The starting design is a 119-residue nanobody that sits against a largely hydrophobic helix of its target, a DUF2922 domain-containing protein from Bacillales, and reaches onto the neighbouring strands and loops. All structures and binding effects described here are computed, not measured.

Target sequence: MNKTLELVFITEEGKNASLTVDNPLEPVDPAAVQAAMQVVIDENLFISPSGALTGIKSARVVSRGVEAVELGV

Starting nanobody: QVQLQESGGGLVQAGGSLRLSCAASERSMSNYFIGWYRQAPGKEREFVATILIFGLIIYADSVKGRFTISRDNAKNTVYLQMNSLKPEDTAVYYCAAYNYRSPDGRWYWGQGTQVTVSS

Predicted starting complex, target first:
Amino acid sequence: MNKTLELVFITEEGKNASLTVDNPLEPVDPAAVQAAMQVVIDENLFISPSGALTGIKSARVVSRGVEAVELGV
Amino acid sequence: QVQLQESGGGLVQAGGSLRLSCAASERSMSNYFIGWYRQAPGKEREFVATILIFGLIIYADSVKGRFTISRDNAKNTVYLQMNSLKPEDTAVYYCAAYNYRSPDGRWYWGQGTQVTVSS
Repeated sequence: MNKTLELVFITEEGKNASLTVDNPLEPVDPAAVQAAMQVVIDENLFISPSGALTGIKSARVVSRGVEAVELGV
Repeated sequence: QVQLQESGGGLVQAGGSLRLSCAASERSMSNYFIGWYRQAPGKEREFVATILIFGLIIYADSVKGRFTISRDNAKNTVYLQMNSLKPEDTAVYYCAAYNYRSPDGRWYWGQGTQVTVSS
């Protein structure tokens, strides 16, 4: 099971910008996610093509499962 | 209140490598975001790299591909591996911590370690 933590921010131009973490360390604590995103904003740690980050929009863990289909080849 | 102690600075020729260490006094660094900042003479302190929780790592554009931040939880230590060093990397490097669980709005800073890269 491959998981990706997707962090979505709002930029100065009002557009979305995202950061992702492959295989995030678990458990993914919502309060810790919010605090990390706020630090990214407050410290200007990441500047998007559409400007500095000004707000938090969303965060989610996306899980992708793969089940092989057995073939008689 | 966390206390941070940096080590590993020194004089190195351009193209060389150094590894900085940041040891923390707290029993567990899990309540803290940890990062590296640097300040060259006559310049403002600038962000270098941070290791946030969940494996979220962010680098300043000027160091991407050359510097690697890592954490050893058993030793309560964060490292900054600096490769392909350039004269413009010359600065005092500071380790900084932010308690995200009990925030008082303050970053806690180490004393700094001097890195000098000769051309």

Each chain is numbered sequentially, without an antibody numbering scheme. The target helix presents A32, A35, A36 and V39, small side chains covered by the binder's F33 in CDR1, L52 and I53 in CDR2, and Y98 and Y100 in CDR3. Binder F54 lies among target L5, V28, D29, A32 and V33 and makes a backbone-to-backbone hydrogen bond with target L25. Binder L56 meets target V21, while F47 and I58 rest on target L45. Two target acids flank this surface: D29 forms a salt bridge with binder R101, and E43 accepts hydrogen bonds from binder Y37 and W107. Each new design is built on and compared with the best so far, called the reference.

With M29L+T50V in place, the binder is predicted to outperform the starting design. Binder position 29, in CDR1, has no lasting target contact in either form, and position 50, in CDR2, only grazes target L45. Nearby, binder I53 gains target A36 and F54 gains target P24, while I58 loses target V40. These shifts do not clearly explain the improvement. Both substitutions pass into the reference.

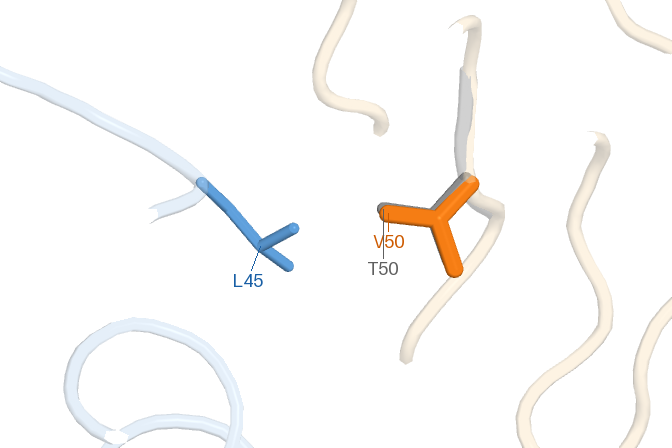
T50V beside target L45, with the old side chain in gray, the new one in orange and the target in blue. Throughout, dashed lines are the polar contacts of just the one model drawn; a bond that most other predictions lack is treated as absent in the text.

With F33R+R101K in place, predicted binding is far weaker than for the reference. The complex cannot be modelled with confidence, so the new contacts are unknown. Arginine would bring a charge to where F33 covers target A35, A36 and V39, and lysine could alter the salt bridge to target D29, but their effects cannot be separated. The pair is discarded.

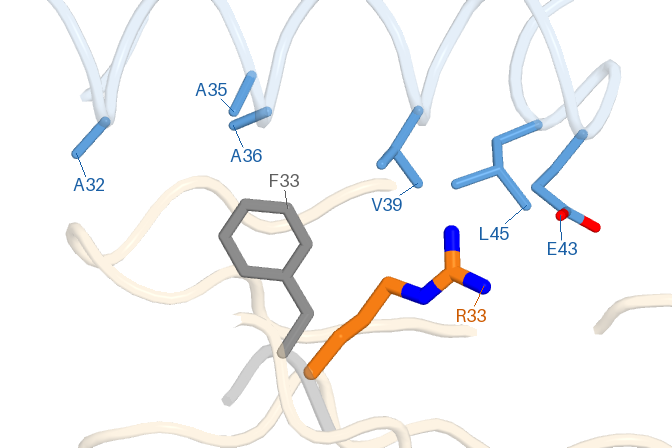
F33R with target A32, A35, A36, V39, E43 and L45.

The binder bearing L56W+I58L is expected to hold the target about as well as the reference. In CDR2, L56 touches only target V21, whereas tryptophan also reaches L7, L19 and V40. Position 58 keeps target L45, and binder L52 loses target A36. The broader coverage of the strands brings no net benefit, and neither substitution is kept.

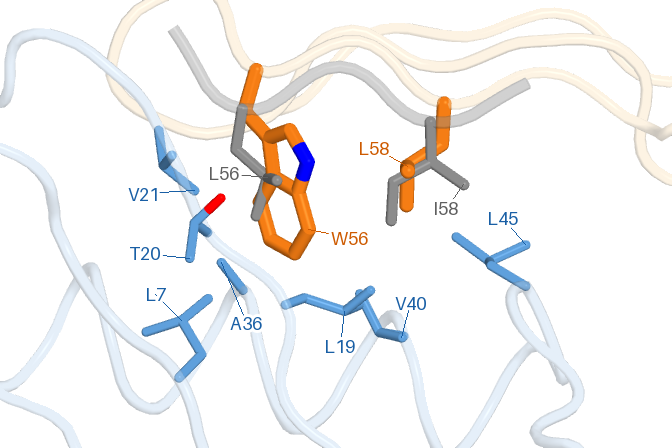
L56W+I58L among target L7, L19, V21, V40 and L45.

Computed against the reference, F33Y is negative for binding. The ring still lies on target A35, A36 and V39, and its new hydroxyl hydrogen-bonds to the backbone of A32 and A36. However, binder I53 loses target A36, and F54 loses target P24. A helical backbone already has its own hydrogen-bond partners, so the added bonds may not repay the cost of burying a hydroxyl. F33 stays.

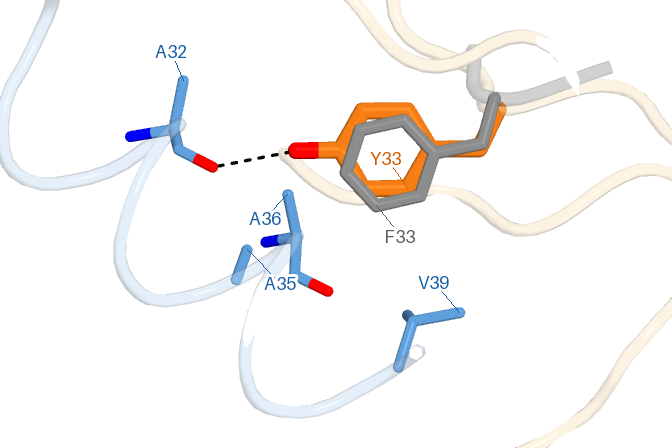
F33Y over target A32, A35, A36 and V39.

Once I58L is introduced alone, the modelled interaction persists at about the same strength. Leucine retains target L45 and adds L19, suggesting that this spot accepts an aliphatic side chain however it branches. By comparison, L56W appears to have been roughly neutral in the earlier pair. The reference keeps I58.

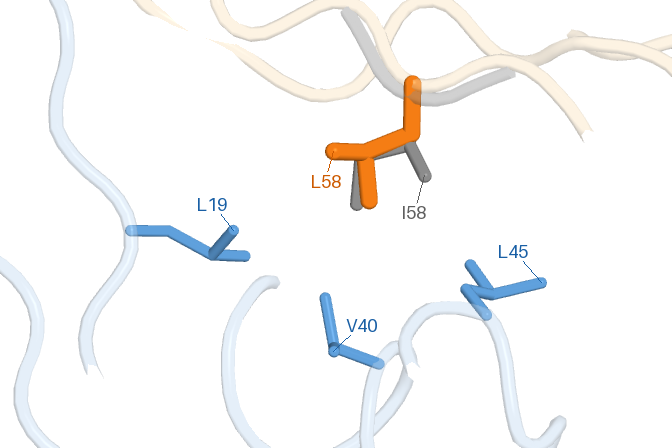
I58L beside target L19, V40 and L45.

In the W107H variant, predicted recognition of the target is poorer than in the reference. This CDR3 tryptophan lies against target V39 and E43 while donating a hydrogen bond to the glutamate. Histidine still touches E43 but loses both the bond and V39, and binder L52 and F54 lose target A36 and P24, respectively. The smaller ring probably cannot serve the nonpolar and polar partners at once, and W107 is retained.

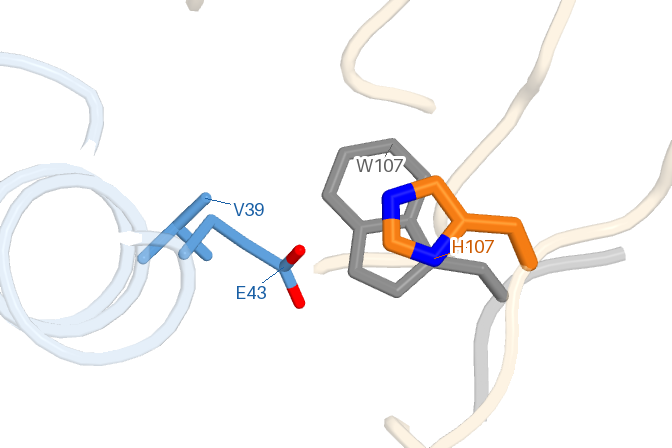
W107H next to target V39 and E43.

With Y100R in place, the binder is predicted to underperform the reference. Tyrosine rests on target A32, whereas arginine only brushes A32 and A35. The neighbouring binder R101 loses its salt bridge to target D29, and the CDR2 contacts with target A36 and P24 made by I53 and F54 disappear. The ring may help hold CDR3 in position, and it stays.

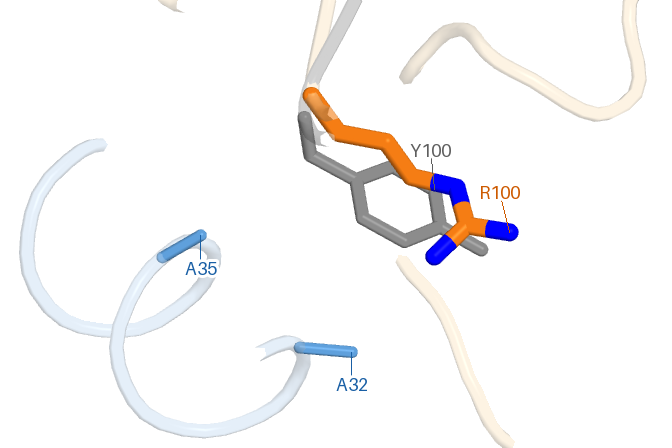
Y100R near target A32 and A35.

With F33L in place, computed binding is weaker than for the reference. Leucine keeps target A36 and V39 but no longer covers A35. Binder Y100 picks up that alanine, while F54 loses target D29. Hydrophobicity alone seems insufficient at position 33, where a flat ring can span more of the helix. The substitution is dropped.

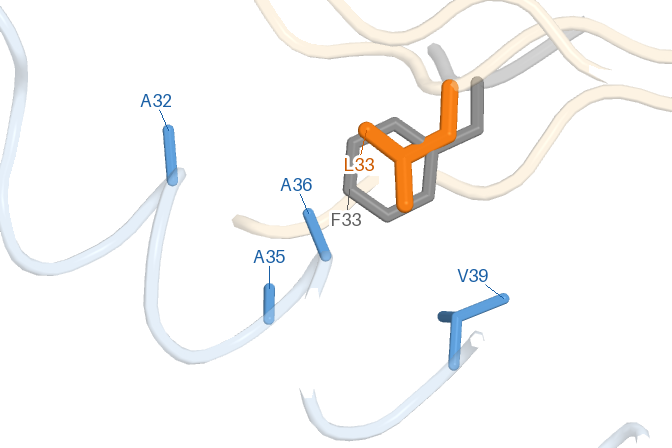
F33L facing target A32, A35, A36 and V39.

The binder bearing I34L+I53T is predicted to stick to the target better than the reference. Binder position 34, in CDR1, makes no persistent target contact before or after. At position 53, an isoleucine lying on target A32, V33 and A36 becomes a threonine that scarcely reaches A32. Binder V50 settles onto target L45, and F54 loses target P24. The contacts offer no clear explanation, although either substitution might help the loops seat themselves. Both are carried forward.

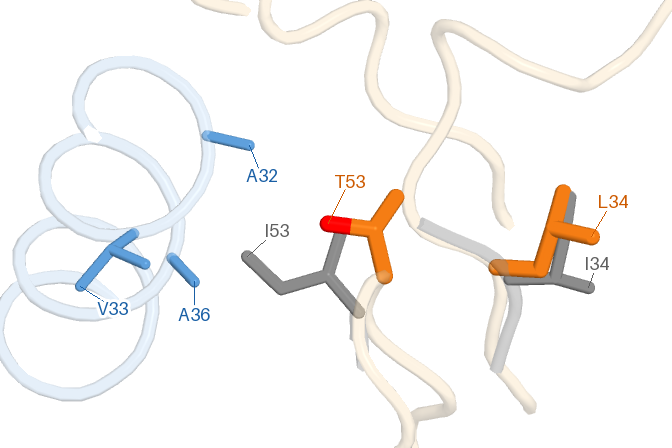
I34L+I53T with target A32, V33 and A36.

Computed against this new reference, Y100P is unfavourable for binding. The tyrosine now covers target A32 and A35, whereas proline only skims A35. As with arginine, the salt bridge between binder R101 and target D29 is lost, which supports the inference that Y100 helps position its neighbour. Proline may also distort the loop backbone, and it is not adopted.

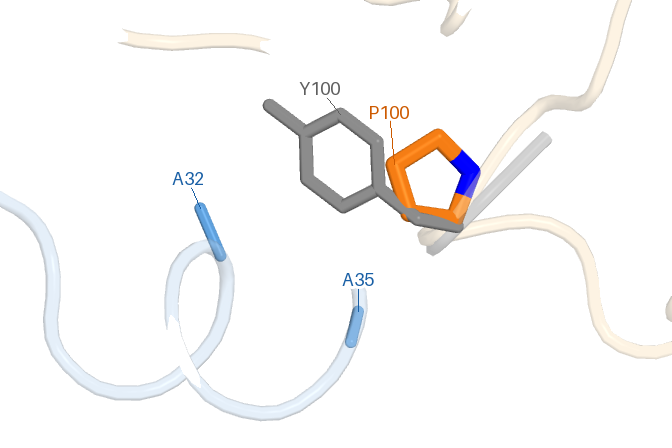
Y100P beside target A32 and A35.

Once F54Y+I58R is introduced, the predicted interaction weakens sharply. F54 occupies a nonpolar site formed by target L5, V21, V33 and A36. Tyrosine shifts toward target P24, L25 and V28, bonding to the backbone of D29 but giving up the backbone bond to L25. Binder R58 lies along target L19, L45 and F46 and bonds to the L45 backbone. The displaced ring, the charge in hydrophobic surroundings or both could be responsible, and the reference stands.

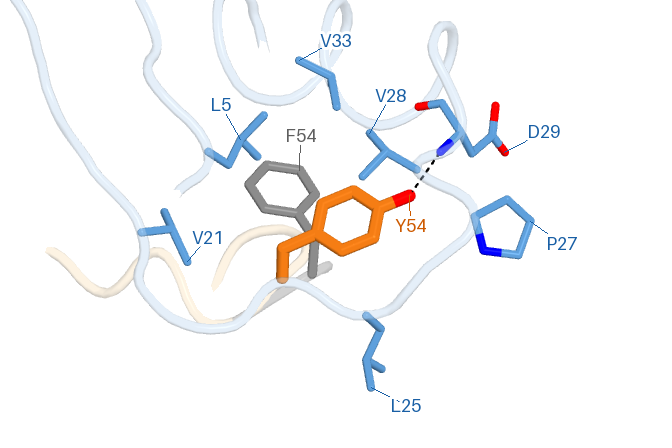
F54Y among target L5, V21, L25, V28, D29 and V33.

In the F33M+F54W variant, modelled recognition is far poorer than in the reference. Methionine, like leucine before it, leaves target A35. Tryptophan at position 54 gains target P24 and A32 but loses V21 and the backbone bond to L25. Binder Y37, in the framework, also loses its bond to target E43. New contacts from binder L56 to target L19 and from I58 to target V40 apparently do not compensate. Neither substitution can be blamed alone, and neither is kept.

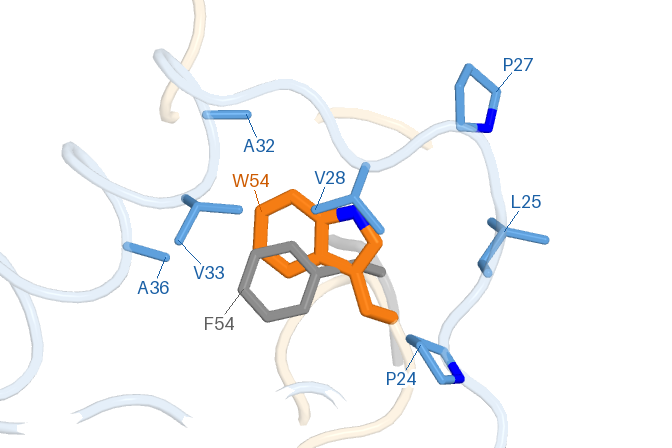
F54W among target P24, L25, A32, V33 and A36.

With F33W in place, the binder is predicted to fall far short of the reference. Tryptophan covers the same target A35, A36 and V39 as phenylalanine, but the surroundings change. Binder Y37 loses its bond to target E43, V50 leaves target L45 and Y100 leaves target A32, although I58 gains target L19 and V40. The larger ring plausibly wedges the surfaces out of alignment, so F33 remains.

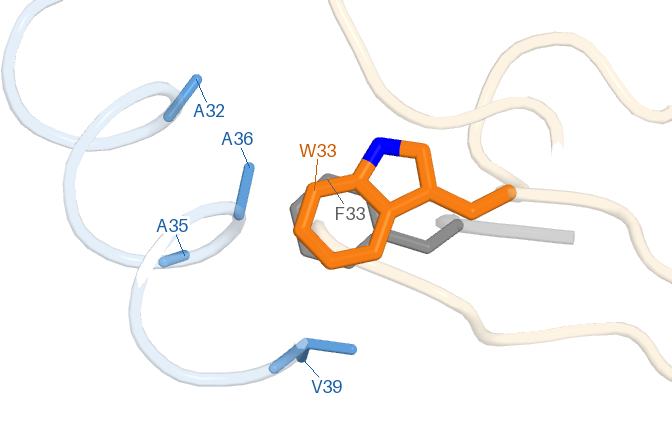
F33W against target A32, A35, A36 and V39.

With L52F in place, predicted binding is stronger than for the reference. Leucine reaches only target A36, whereas phenylalanine extends along the helix to V39 and V40. Binder F33 gains target A32, F54 gains target L7, and Y100 forms a hydrogen bond to target D29, while V50 loses its hold on target L45. Here the added bulk appears to fill available nonpolar space and improve the surrounding fit. This design becomes the reference.

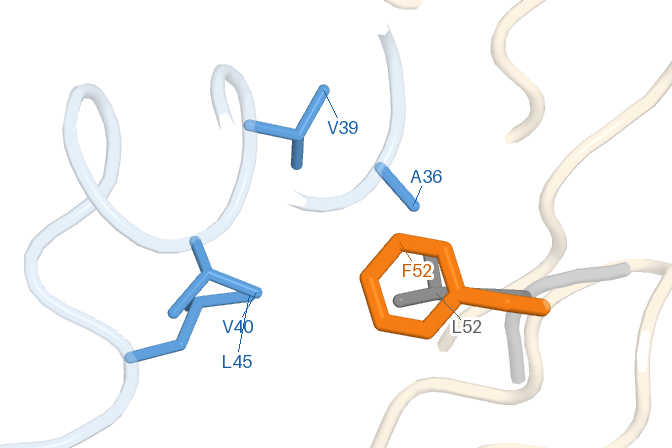
L52F beside target A36, V39, V40 and L45.

The binder bearing F52L+Y100L is expected to hold the target far less well than the reference. Reverting position 52 gives up its contacts with target V39 and V40. Leucine at position 100 touches target A35 and A36 but loses A31, A32 and the hydrogen bond to D29, and binder F33 slips off target A32 and A35. The reversion undoes an earlier gain, and the size of the drop suggests that Y100L adds a cost of its own. Both are rejected.

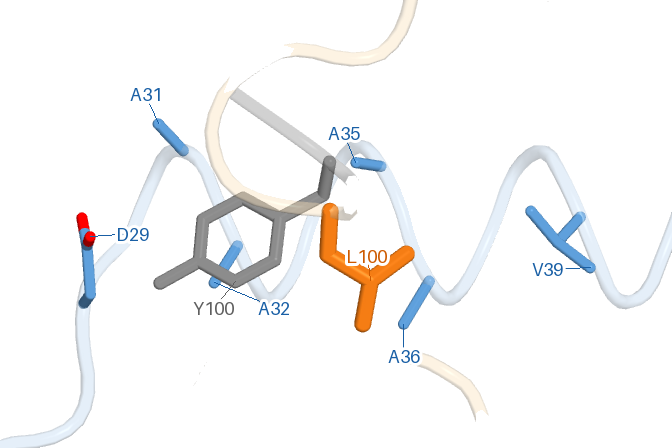
Y100L near target D29, A31, A32, A35 and A36.

Computed against the reference, T53I+F54Y is negative for binding. Isoleucine restores firm contact with target A32, but tyrosine again trades the backbone bond with target L25 for a bond to the D29 backbone, and it withdraws from L7, V21, A32 and A36. Binder Y100 also loses target A31 and its bond to D29. The recurring displacement casts suspicion on F54Y, although no design isolates it. The reference is unchanged.

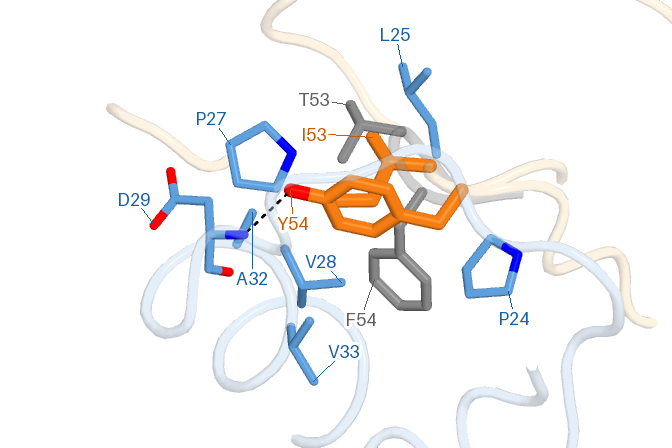
T53I+F54Y with target L25, V28, D29, A32 and V33.

Once I58M is introduced, the predicted interaction stays about as strong as in the reference. Methionine keeps target L45 and exchanges V40 for L19 and F46. As with leucine, one set of nonpolar contacts seems to serve as well as another, and I58 is retained.

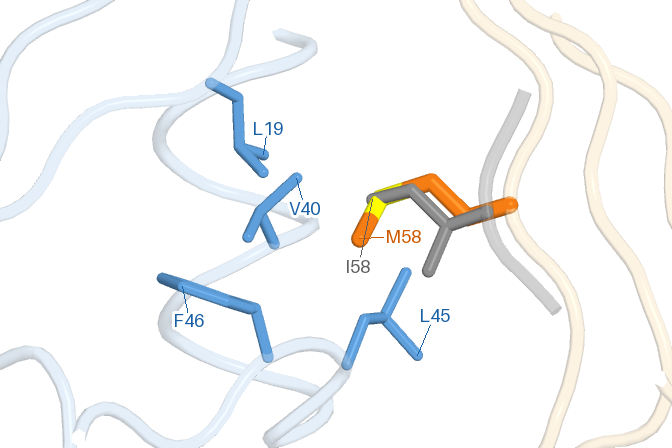
I58M among target L19, V40, L45 and F46.

The best design overall carries M29L+I34L+T50V+L52F+I53T. It is predicted to bind far better than the starting nanobody, and its interface is modelled with confidence.

Final nanobody: QVQLQESGGGLVQAGGSLRLSCAASERSLSNYFLGWYRQAPGKEREFVAVIFTFGLIIYADSVKGRFTISRDNAKNTVYLQMNSLKPEDTAVYYCAAYNYRSPDGRWYWGQGTQVTVSS

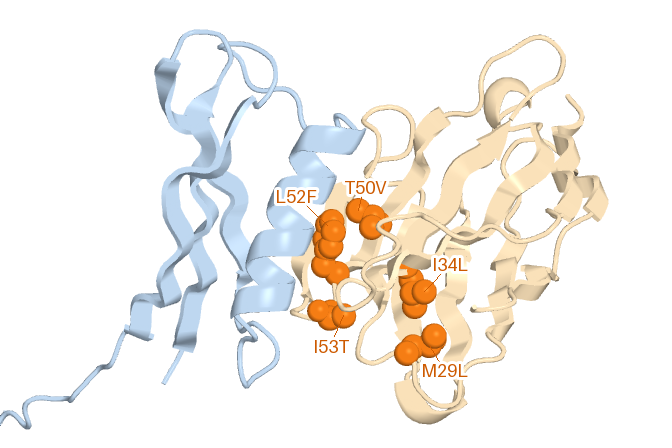
The final complex, with the target in pale blue, the binder in pale orange and the side chains that differ from the start as orange spheres.

The predictions favour a binder that covers the target's alanine- and valine-rich helix with aromatic rings of the appropriate size. Phenylalanine suits binder position 33, over target A32, A35, A36 and V39, and position 52, over target A36, V39 and V40. It also appears to suit position 54, where it reaches target L5, L7 and V21 while preserving the backbone bond to L25, although the alternatives there were only tried in pairs. Around this core, the favoured arrangement has binder Y100 and R101 engaging target D29, and binder Y37 and W107 engaging target E43.

Binder position 58 accepts isoleucine, leucine or methionine, and position 56 appears to tolerate tryptophan. The binder's L29 with V50, and L34 with T53, are favoured as pairs, with their individual contributions unresolved. The predictions argue against making position 33 smaller, larger or more polar, replacing Y100 or W107, and, more tentatively, bringing charge onto the hydrophobic surface. Extra contacts do not by themselves improve predicted binding, and every design seen to break an existing bond to target L25, D29 or E43 fares worse.